A binder for this site on PrpC, a serine/threonine protein phosphatase from Pseudobutyrivibrio, had to satisfy several kinds of chemistry at once. An exposed strand needed backbone hydrogen-bond partners, nonpolar side chains needed cover, and nearby glutamates needed polar company.

Target sequence: MSYKTDVNTDIGTKKEVNQDSLLVKQGKTAAGDVVCVACLCDGMGGLSQGEMASSSFVRRIDEWFRNELPGALSKEEKTEELSANDMDNKSLKQVQIQLNLIVQQMNEKLKEYGRTQGFRIGTTVVMMVIVNDEYLVMNVGDSRAYVFTNSQIGLLTHDHSYVQQQMDLGKMTYEEAVNSDKKSILLQCIGASEEVKPDFYTGSCNKGENYLLCSDGLWRKLDPNEIVKIAAQRDGLKKLTELVKNRGETDNISGLLISI

Starting nanobody: QVQLVESGGALVQPGGSLRLSCAASGFPGDYYATSWYRQAPGKEREWVAAINTEGGTTSYEDSVKGRFTISRDDARNTVYLQMNSLKPEDTAVYYCARLEYVRNTRWFYWGQGTQVTVSS

This is the structural model for those sequences.
Amino acid sequence: MSYKTDVNTDIGTKKEVNQDSLLVKQGKTAAGDVVCVACLCDGMGGLSQGEMASSSFVRRIDEWFRNELPGALSKEEKTEELSANDMDNKSLKQVQIQLNLIVQQMNEKLKEYGRTQGFRIGTTVVMMVIVNDEYLVMNVGDSRAYVFTNSQIGLLTHDHSYVQQQMDLGKMTYEEAVNSDKKSILLQCIGASEEVKPDFYTGSCNKGENYLLCSDGLWRKLDPNEIVKIAAQRDGLKKLTELVKNRGETDNISGLLISI
Amino acid sequence: QVQLVESGGALVQPGGSLRLSCAASGFPGDYYATSWYRQAPGKEREWVAAINTEGGTTSYEDSVKGRFTISRDDARNTVYLQMNSLKPEDTAVYYCARLEYVRNTRWFYWGQGTQVTVSS
């Protein structure tokens, strides 16, 4: 399977620095396994500290992709690939272990950096690892991963936010959460939380599916049906970016699309 | 086969009432929430009302609050929108959208819509 990707990131209408950072990497292992990694980080902090936090995480993921991921996808997996039915159970479990360690290490590094600089800094992360059409999604924060076709859309991730917690408790509807004055309150982010517990989601990619990773500057002012209708078009992410700007979005706006 | 079917749209005089239905069938997961949206010709689709699964919490867009009531009948797998004191500006195609969990994914589904016309 070939993975078509699109990326768009925009500083937005009011910010002086784009604190979002994005990465897309594709390749094949020596065994011929097709690999795609997509990572989107929404940084937070003053004086460009959020950009430093988000870009540092993305650079660590780039290093991991080059130097560590091949080990997680070792030659022993090639022997068991006579049937690809359970690929996500073994190689993606090793990927999950490596990614959780990276999150914990980066949380401590960014906490220490923030302490020495006298700031609170941090970043969200939403990322997707695809190996032979099996995926792992990791999330910390309120950036999102969606899966969609031409007729339906699913939200893969669960926001680490106050409003999502209120929805889980039955105290807010989805629409109330989108319009809340507390919509930006995070319950976890890397670098600013005492402990970080990433969420991990697994599944299979099917032909005709699209995966959208996006920061809250993109998803907050969109209806899910607009993602279905627009995101996979030519320049779809740019079209969505202009749409949310016209709706008064002032945050950094970023999206990353993978088409299966 | 998953289906959401809206019904109950009609032509009605200002001040009148209508009850819209959103009937769901073939859904494999667990109900999470239903929202009603509407779209008038040449305008963007706008949210109208929502109801979630936990405790039946409801919410309404300001212009319909007090006039519209959303409710759920779990036995019929149907969500209703009772629309009272209808105004010409309520004229639109009304869509229901349903959120459902399937294997930890929150899926959004929507129907084809039902036309409501309030003649002035």
């Amino acid at each position: 399977m070939s993975y078509k990707t699109d990326v768009n990131t925009d500083i937005g209408t009011k910010k002086e620095v784009n604190q979002d950072s994005l990465l897309v990497k594709q390749g094949k292992t020596a065994a011929g396994d097709v690999v795609c990694v997509a990572c989107l980080c929404d940084g937070m902090g003053g004086l460009s500290q959020g950009e430093m936090a988000s870009s540092s995480f993305v650079r660590r993921i780039d290093e991991w992709f080059r130097n560590e991921l091949p080990g997680a996808l070792s030659k022993e997996e090639k022997t068991e690939e006579l049937s690809a039915n359970d690929m996500d159970n073994k190689s993606l479990k090793q990927v999950q272990i490596q990614l959780n360690l990276i999150v914990q290490q980066m949380n401590e590094k960014l906490k220490e950096y923030g302490r020495t600089q006298g700031f609170r800094i941090g970043t969200t992360v939403v990322m997707m690892v695809i190996v032979n059409d099996e995926y792992l999604v990791m999330n910390v924060g309120d950036s999102r991963a969606y899966v969609f076709t031409n007729s339906q859309i699913g939200l893969l991730t669960h926001d680490h936010s106050y409003v999502q917690q209120q929805m889980d408790l039955g105290k807010m509807t989805y629409e109330e959460a989108v319009n809340s004055d507390k919509k930006s309150i995070l319950l976890q982010c890397i670098g600013a939380s005492e402990e970080v517990k990433p969420d991990f989601y697994t599944g299979s990619c099917n032909k005709g599916e699209n995966y959208l990773l996006c920061s809250d500057g993109l998803w907050r002012k969109l209806d899910p049906n607009e993602i279905v209708k627009i995101a996979a078009q030519r320049d779809g992410l740019k079209k969505l970016t202009e749409l949310v700007k016209n709706r008064g979005e002032t945050d950094n706006i970023s999206g990353l699309l993978i088409s299966i | 086969q998953v289906q959401l079917v809206e019904s109950g749209g009609a032509l009605v005089q200002p001040g009148g009432s209508l009850r819209l239905s959103c009937a769901a069938s073939g859904f494999p997961g667990d109900y999470y929430a239903t929202s009603w949206y509407r779209q008038a010709p040449g305008k963007e689709r706008e949210w109208v009302a929502a109801i979630n699964t936990e405790g039946g919490t409801t919410s309404y867009e300001d212009s319909v609050k007090g006039r519209f009531t959303i409710s759920r009948d779990d036995a019929r797998n149907t969500v209703y929108l009772q629309m009272n004191s209808l105004k010409p500006e309520d004229t639109a195609v009304y869509y229901c959208a349903r959120l459902e969990y399937v294997r930890n994914t929150r899926w959004f589904y929507w129907g084809q819509g039902t036309q409501v016309t309030v003649s002035s």

Residues were numbered sequentially along each chain, without an antibody numbering scheme. All structures and effects of substitution were computed rather than measured.

In the starting model, the backbones of CDR3 residues R106 and F108 paired with target L155 and I153, while binder W107 lay across the same strand. CDR2 met the target from G170 to E176, and framework residues Y37 and W47 touched target E175. Each step modified the best design so far, called the template.

For E54H/T105F/W107L, predicted binding suffered greatly. Binder W107 had covered target V147, Q152, I153 and G154, T105 had touched G154, and E54 had only grazed the surface. The variant could not be placed reliably. Losing the broad indole ring was a plausible cause, although its effect was not isolated.

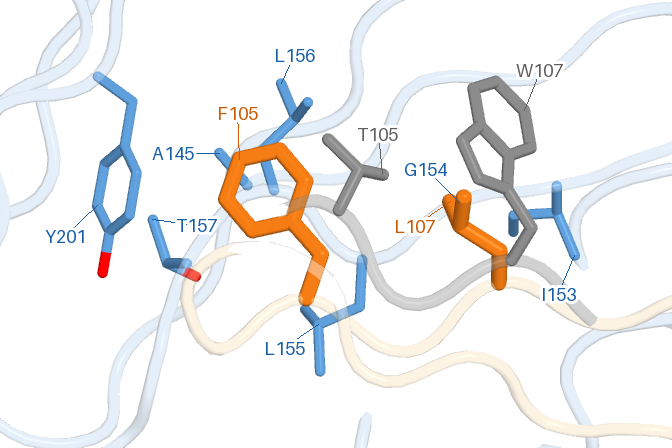
T105F and W107L laid onto the earlier pose near target I153 to T157, with old side chains gray, new ones orange and target residues blue. Dashes in these pictures mark polar contacts in a single prediction; the text counts only contacts that most of the models share.

The next step was T57S/T105L; relative to the template, modelled binding deteriorated sharply. Binder T57 had hydrogen-bonded to the backbone of target G170, and T105 had rested against target G154. Both substitutions removed beta branching, which restricts local conformation, but no dependable pose emerged to show which mattered.

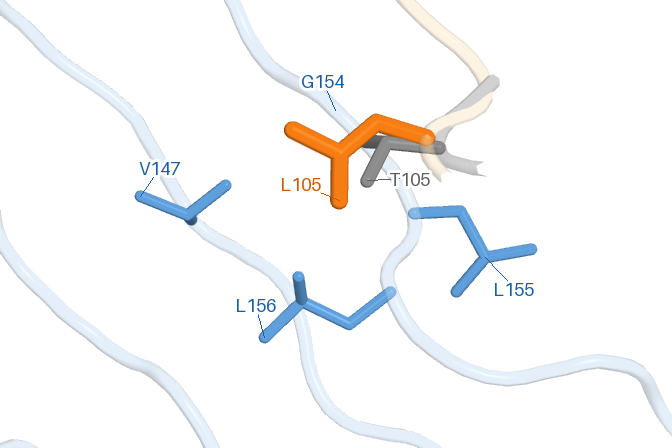
T105L beside target V147, G154, L155 and L156.

When A50Y/F108Y/Y109Q was examined, the result was a large loss of predicted binding. Binder A50 had contacted target T173, F108 had nestled among target I153, Y174 and P224, and Y109 had brushed target Q152. The new arrangement was uncertain. Either tyrosine might have crowded a close fit, one by adding a ring and the other a hydroxyl.

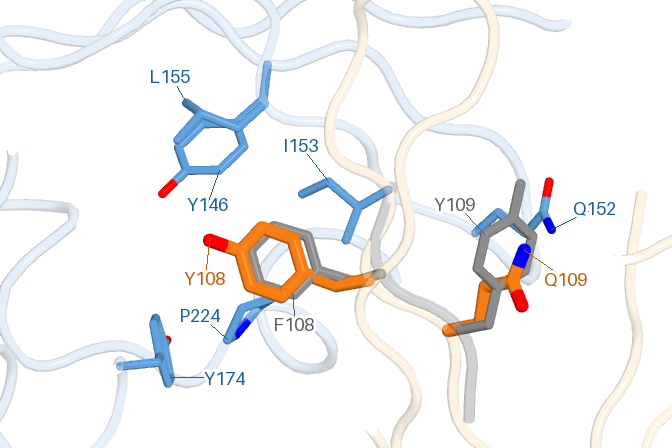
F108Y and Y109Q near target Q152, I153, Y174 and P224.

The T57R variant was predicted to associate far more readily than the template. Threonine had bonded to the backbone of target G170. Arginine instead bonded to the backbone of K171, lay along K171, M172 and T173, and formed a salt bridge with E176. Its length and positive charge apparently suited a loop followed by an acidic helix. Binder N52 and Y109 also gained hydrogen bonds, to target G170 and Q152 respectively. T57R was carried forward.

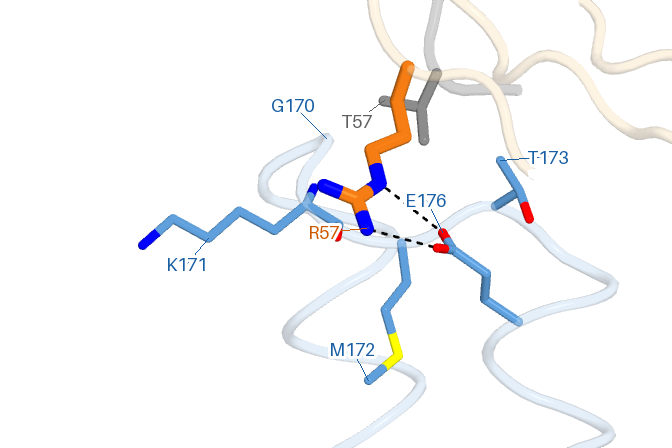
T57R alongside target G170 to T173 and E176.

With Y32I, computed affinity stayed about where it was. Neither side chain at this CDR1 position made steady contact with the target. Binder N52 switched its hydrogen bond from the backbone of target G170 to that of M172, and binder A50 and Y109 lost contacts at no evident cost. The template kept Y32.

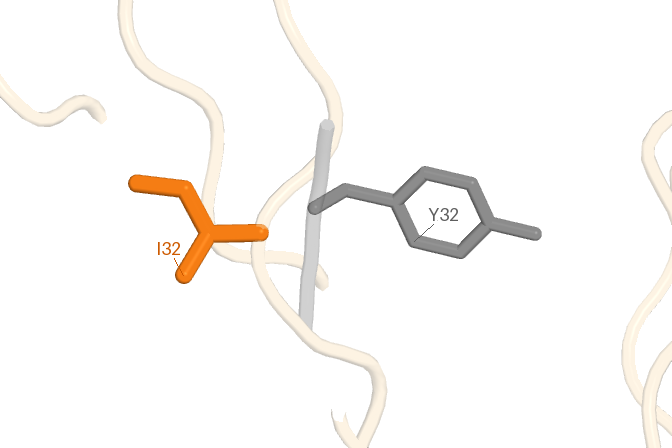
Y32I, with no target residue near enough to be drawn.

In the case of T105Y, predicted binding suffered severely. The small threonine had fitted against target G154, whereas the tyrosine variant had no trustworthy pose. Because this substitution came alone, it suggested that a large aromatic ring was poorly accommodated beside the strand.

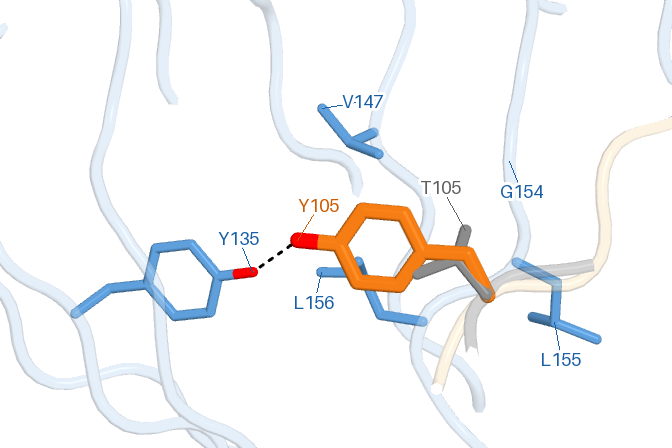
T105Y near target Y135, V147, G154 and L156.

Next came S59R/T105Q/R106G, and modelled binding deteriorated greatly. Binder S59 had hydrogen-bonded to target T173, and T105 had touched target G154. Binder R106 had bonded to target Q164 and the backbones of L155 and T157. Glycine removed that side chain and may have loosened the strand pairing, but without a reliable complex the blame could not be divided.

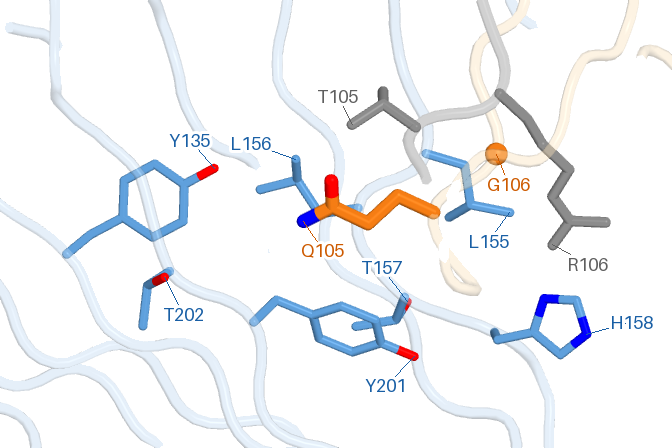
R106G and T105Q near target L155 to H158.

Examination of A50T showed a large predicted loss against the template. Alanine in CDR2 had sat against target T173 and E175; with threonine, the binder's placement became uncertain. The space probably admitted a methyl group but little more, consistent with the earlier variant containing A50Y.

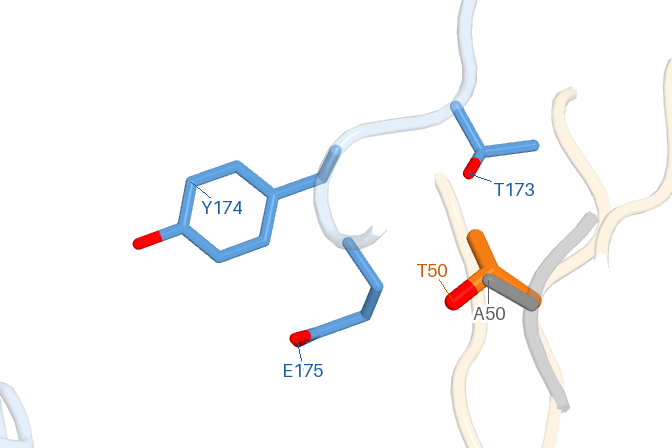
A50T laid onto the earlier pose beside target T173, Y174 and E175.

The A50G/N52L/S59D variant was expected to associate far less readily than the template. The original CDR2 residues had all touched target T173, with N52 and S59 supplying hydrogen bonds to that loop. The binder now adopted a different pose, with L52 against target Q165 and L169, G50 grazing L169, and D59 in a salt bridge with target K171. These contacts evidently did not compensate for the arrangement they replaced.

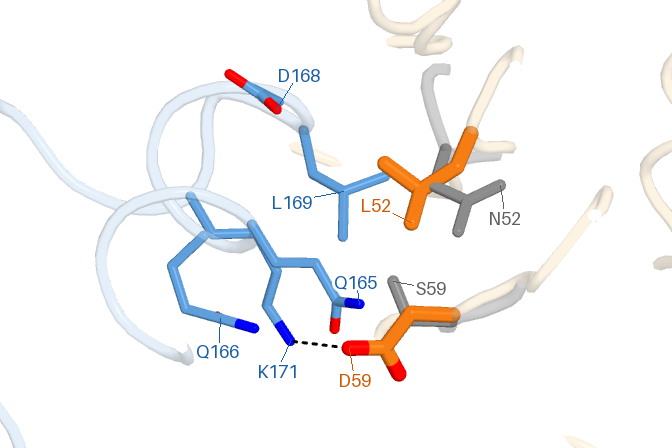
S59D and N52L near target Q165, L169 and K171, with the old binder laid onto the new pose.

With P28T/T105I, predicted affinity rose. Position 28 in CDR1 had no lasting target contact before or after. I105 preserved the contact with target G154 and also reached L156. Isoleucine keeps threonine's beta branch while offering more nonpolar surface, making it the likelier contributor, though it was not tested alone. Binder Y32 also gained a hydrogen bond to target Q164. Both substitutions entered the template.

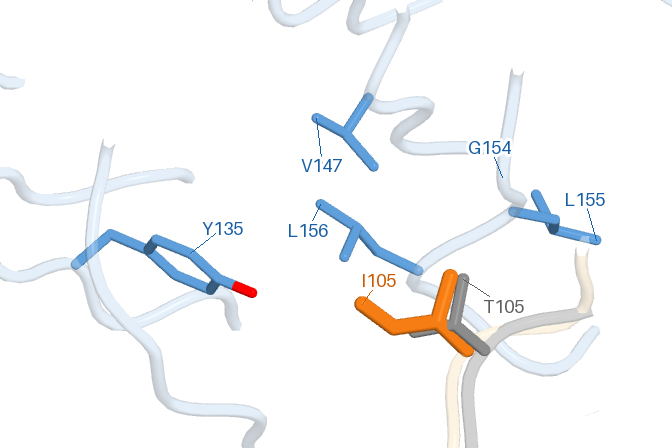
T105I beside target V147, G154 and L156.

As for Y32I/I105L/F108L, computed binding suffered heavily. Binder Y32 had been hydrogen-bonding to target Q164 and D168, I105 had covered target G154 and L156, and F108 had contacted target I153 and P224. No convincing pose remained. All the replacements were nonpolar, so hydrophobicity alone seemed insufficient, but the individual costs were unknown.

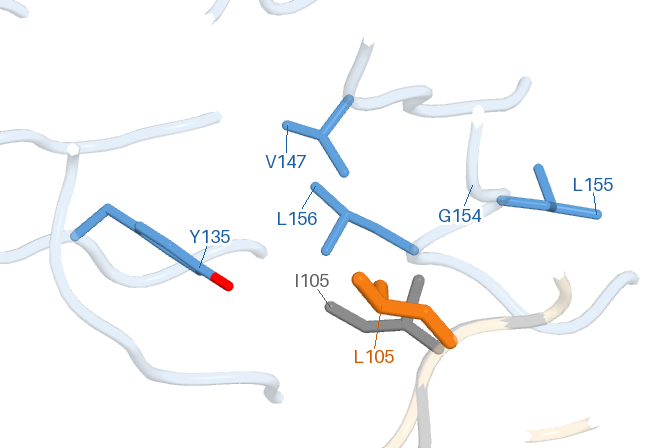
I105L near target Y135, G154 and L156.

The following step tried Y32I alone; relative to the present template, predicted binding deteriorated sharply. Isoleucine lost tyrosine's hydrogen bonds to target Q164 and D168 and found no steady contact of its own. Binder A50, N52 and E54 also lost contacts along the target loop from G170 to T173. A formerly neutral substitution had become costly in a new background.

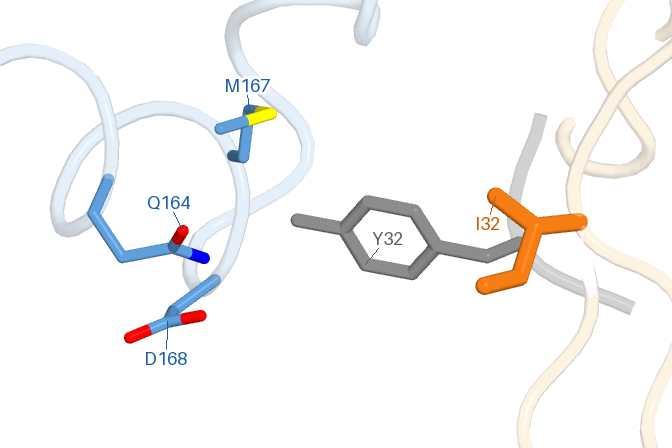
Y32I near target Q164, M167 and D168.

When L99I was examined, the result was approximate parity in modelled binding. Both isomers at this CDR3 position leaned on target Y174, whose ring apparently accepted either shape. Binder W110 gained contact with target I153, while binder Y101 lost a hydrogen bond to target H158. The template was unchanged.

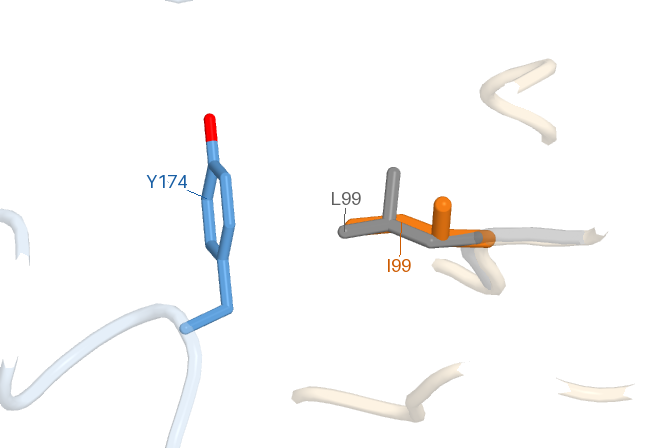
L99I beside target Y174.

The Y32L/L99I variant was predicted to associate about as readily as the template, and was not adopted. I99 still touched target Y174, but L32 gave up the hydrogen bonds to target Q164 and D168. Their loss alone therefore could not explain the cost of Y32I. The CDR2 contacts survived here, although the contacts did not reveal why the variants differed in this way.

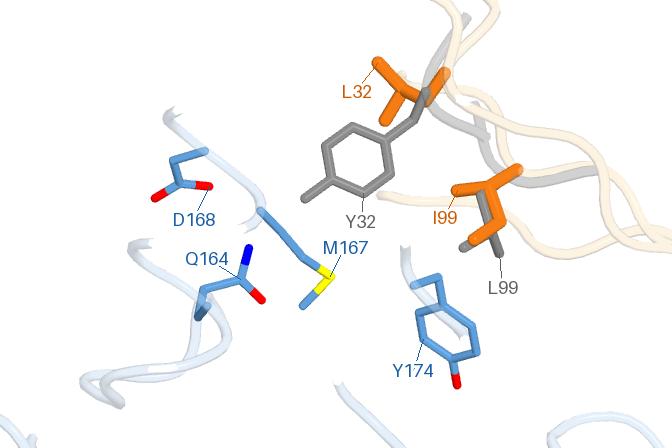
Y32L and L99I near target Q164, M167, D168 and Y174.

With A33S/N52T/L99I, expected affinity rose. Binder A33 had skimmed target Y174, whereas S33 made no steady contact. At binder position 52, a hydrogen bond to the backbone of target M172 gave way to packing against T173, and I99 maintained contact with target Y174. Binder Y32 lost its bond to target Q164. Since L99I alone had been neutral, the gain probably involved N52T, A33S or the combination. All were retained.

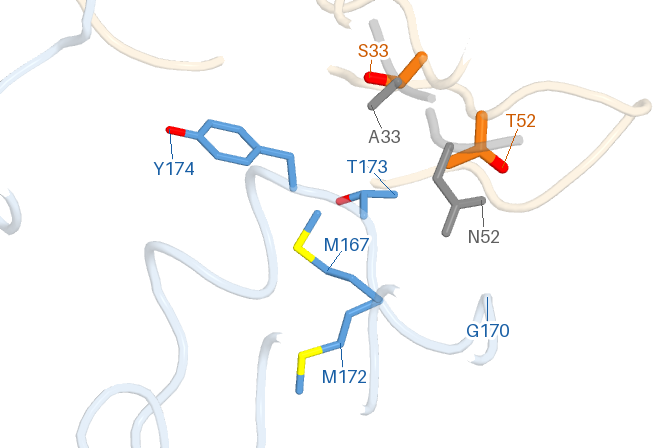
N52T and A33S near target M172, T173 and Y174.

The best design thus carried P28T/A33S/N52T/T57R/L99I/T105I. It had a confidently modelled interface and was predicted to bind far better than the starting nanobody.

Final sequence: QVQLVESGGALVQPGGSLRLSCAASGFTGDYYSTSWYRQAPGKEREWVAAITTEGGRTSYEDSVKGRFTISRDDARNTVYLQMNSLKPEDTAVYYCARIEYVRNIRWFYWGQGTQVTVSS

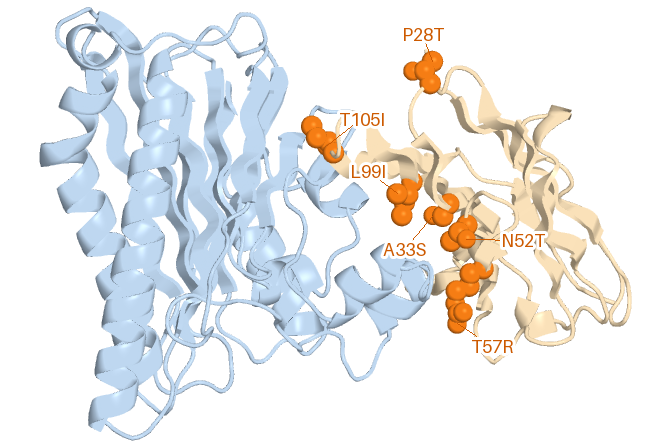
The whole final complex, with the target pale blue, the binder pale orange and side chains that differ from the start as orange spheres.

The predictions favored a binder that held both the target's strand and its loop near T173. On the strand, this meant backbone pairing through binder R106 and F108, aromatic cover from W107 and F108, and a beta-branched residue at 105, preferably isoleucine. At the loop, they favored a long, positive arginine at binder position 57 to reach target E176, with alanine at 50 and small polar residues at 52 and 59. Binder position 99 accepted leucine or isoleucine against target Y174, while the unvaried Y37 and W47 attended to target E175.

The clearest things to avoid in the binder were tyrosine at 105, threonine at 50 and, once Y32 had engaged the target, isoleucine at 32. Replacing binder S59, R106, W107 or F108 also accompanied large predicted losses, but only in combinations, so the case for keeping each was less direct.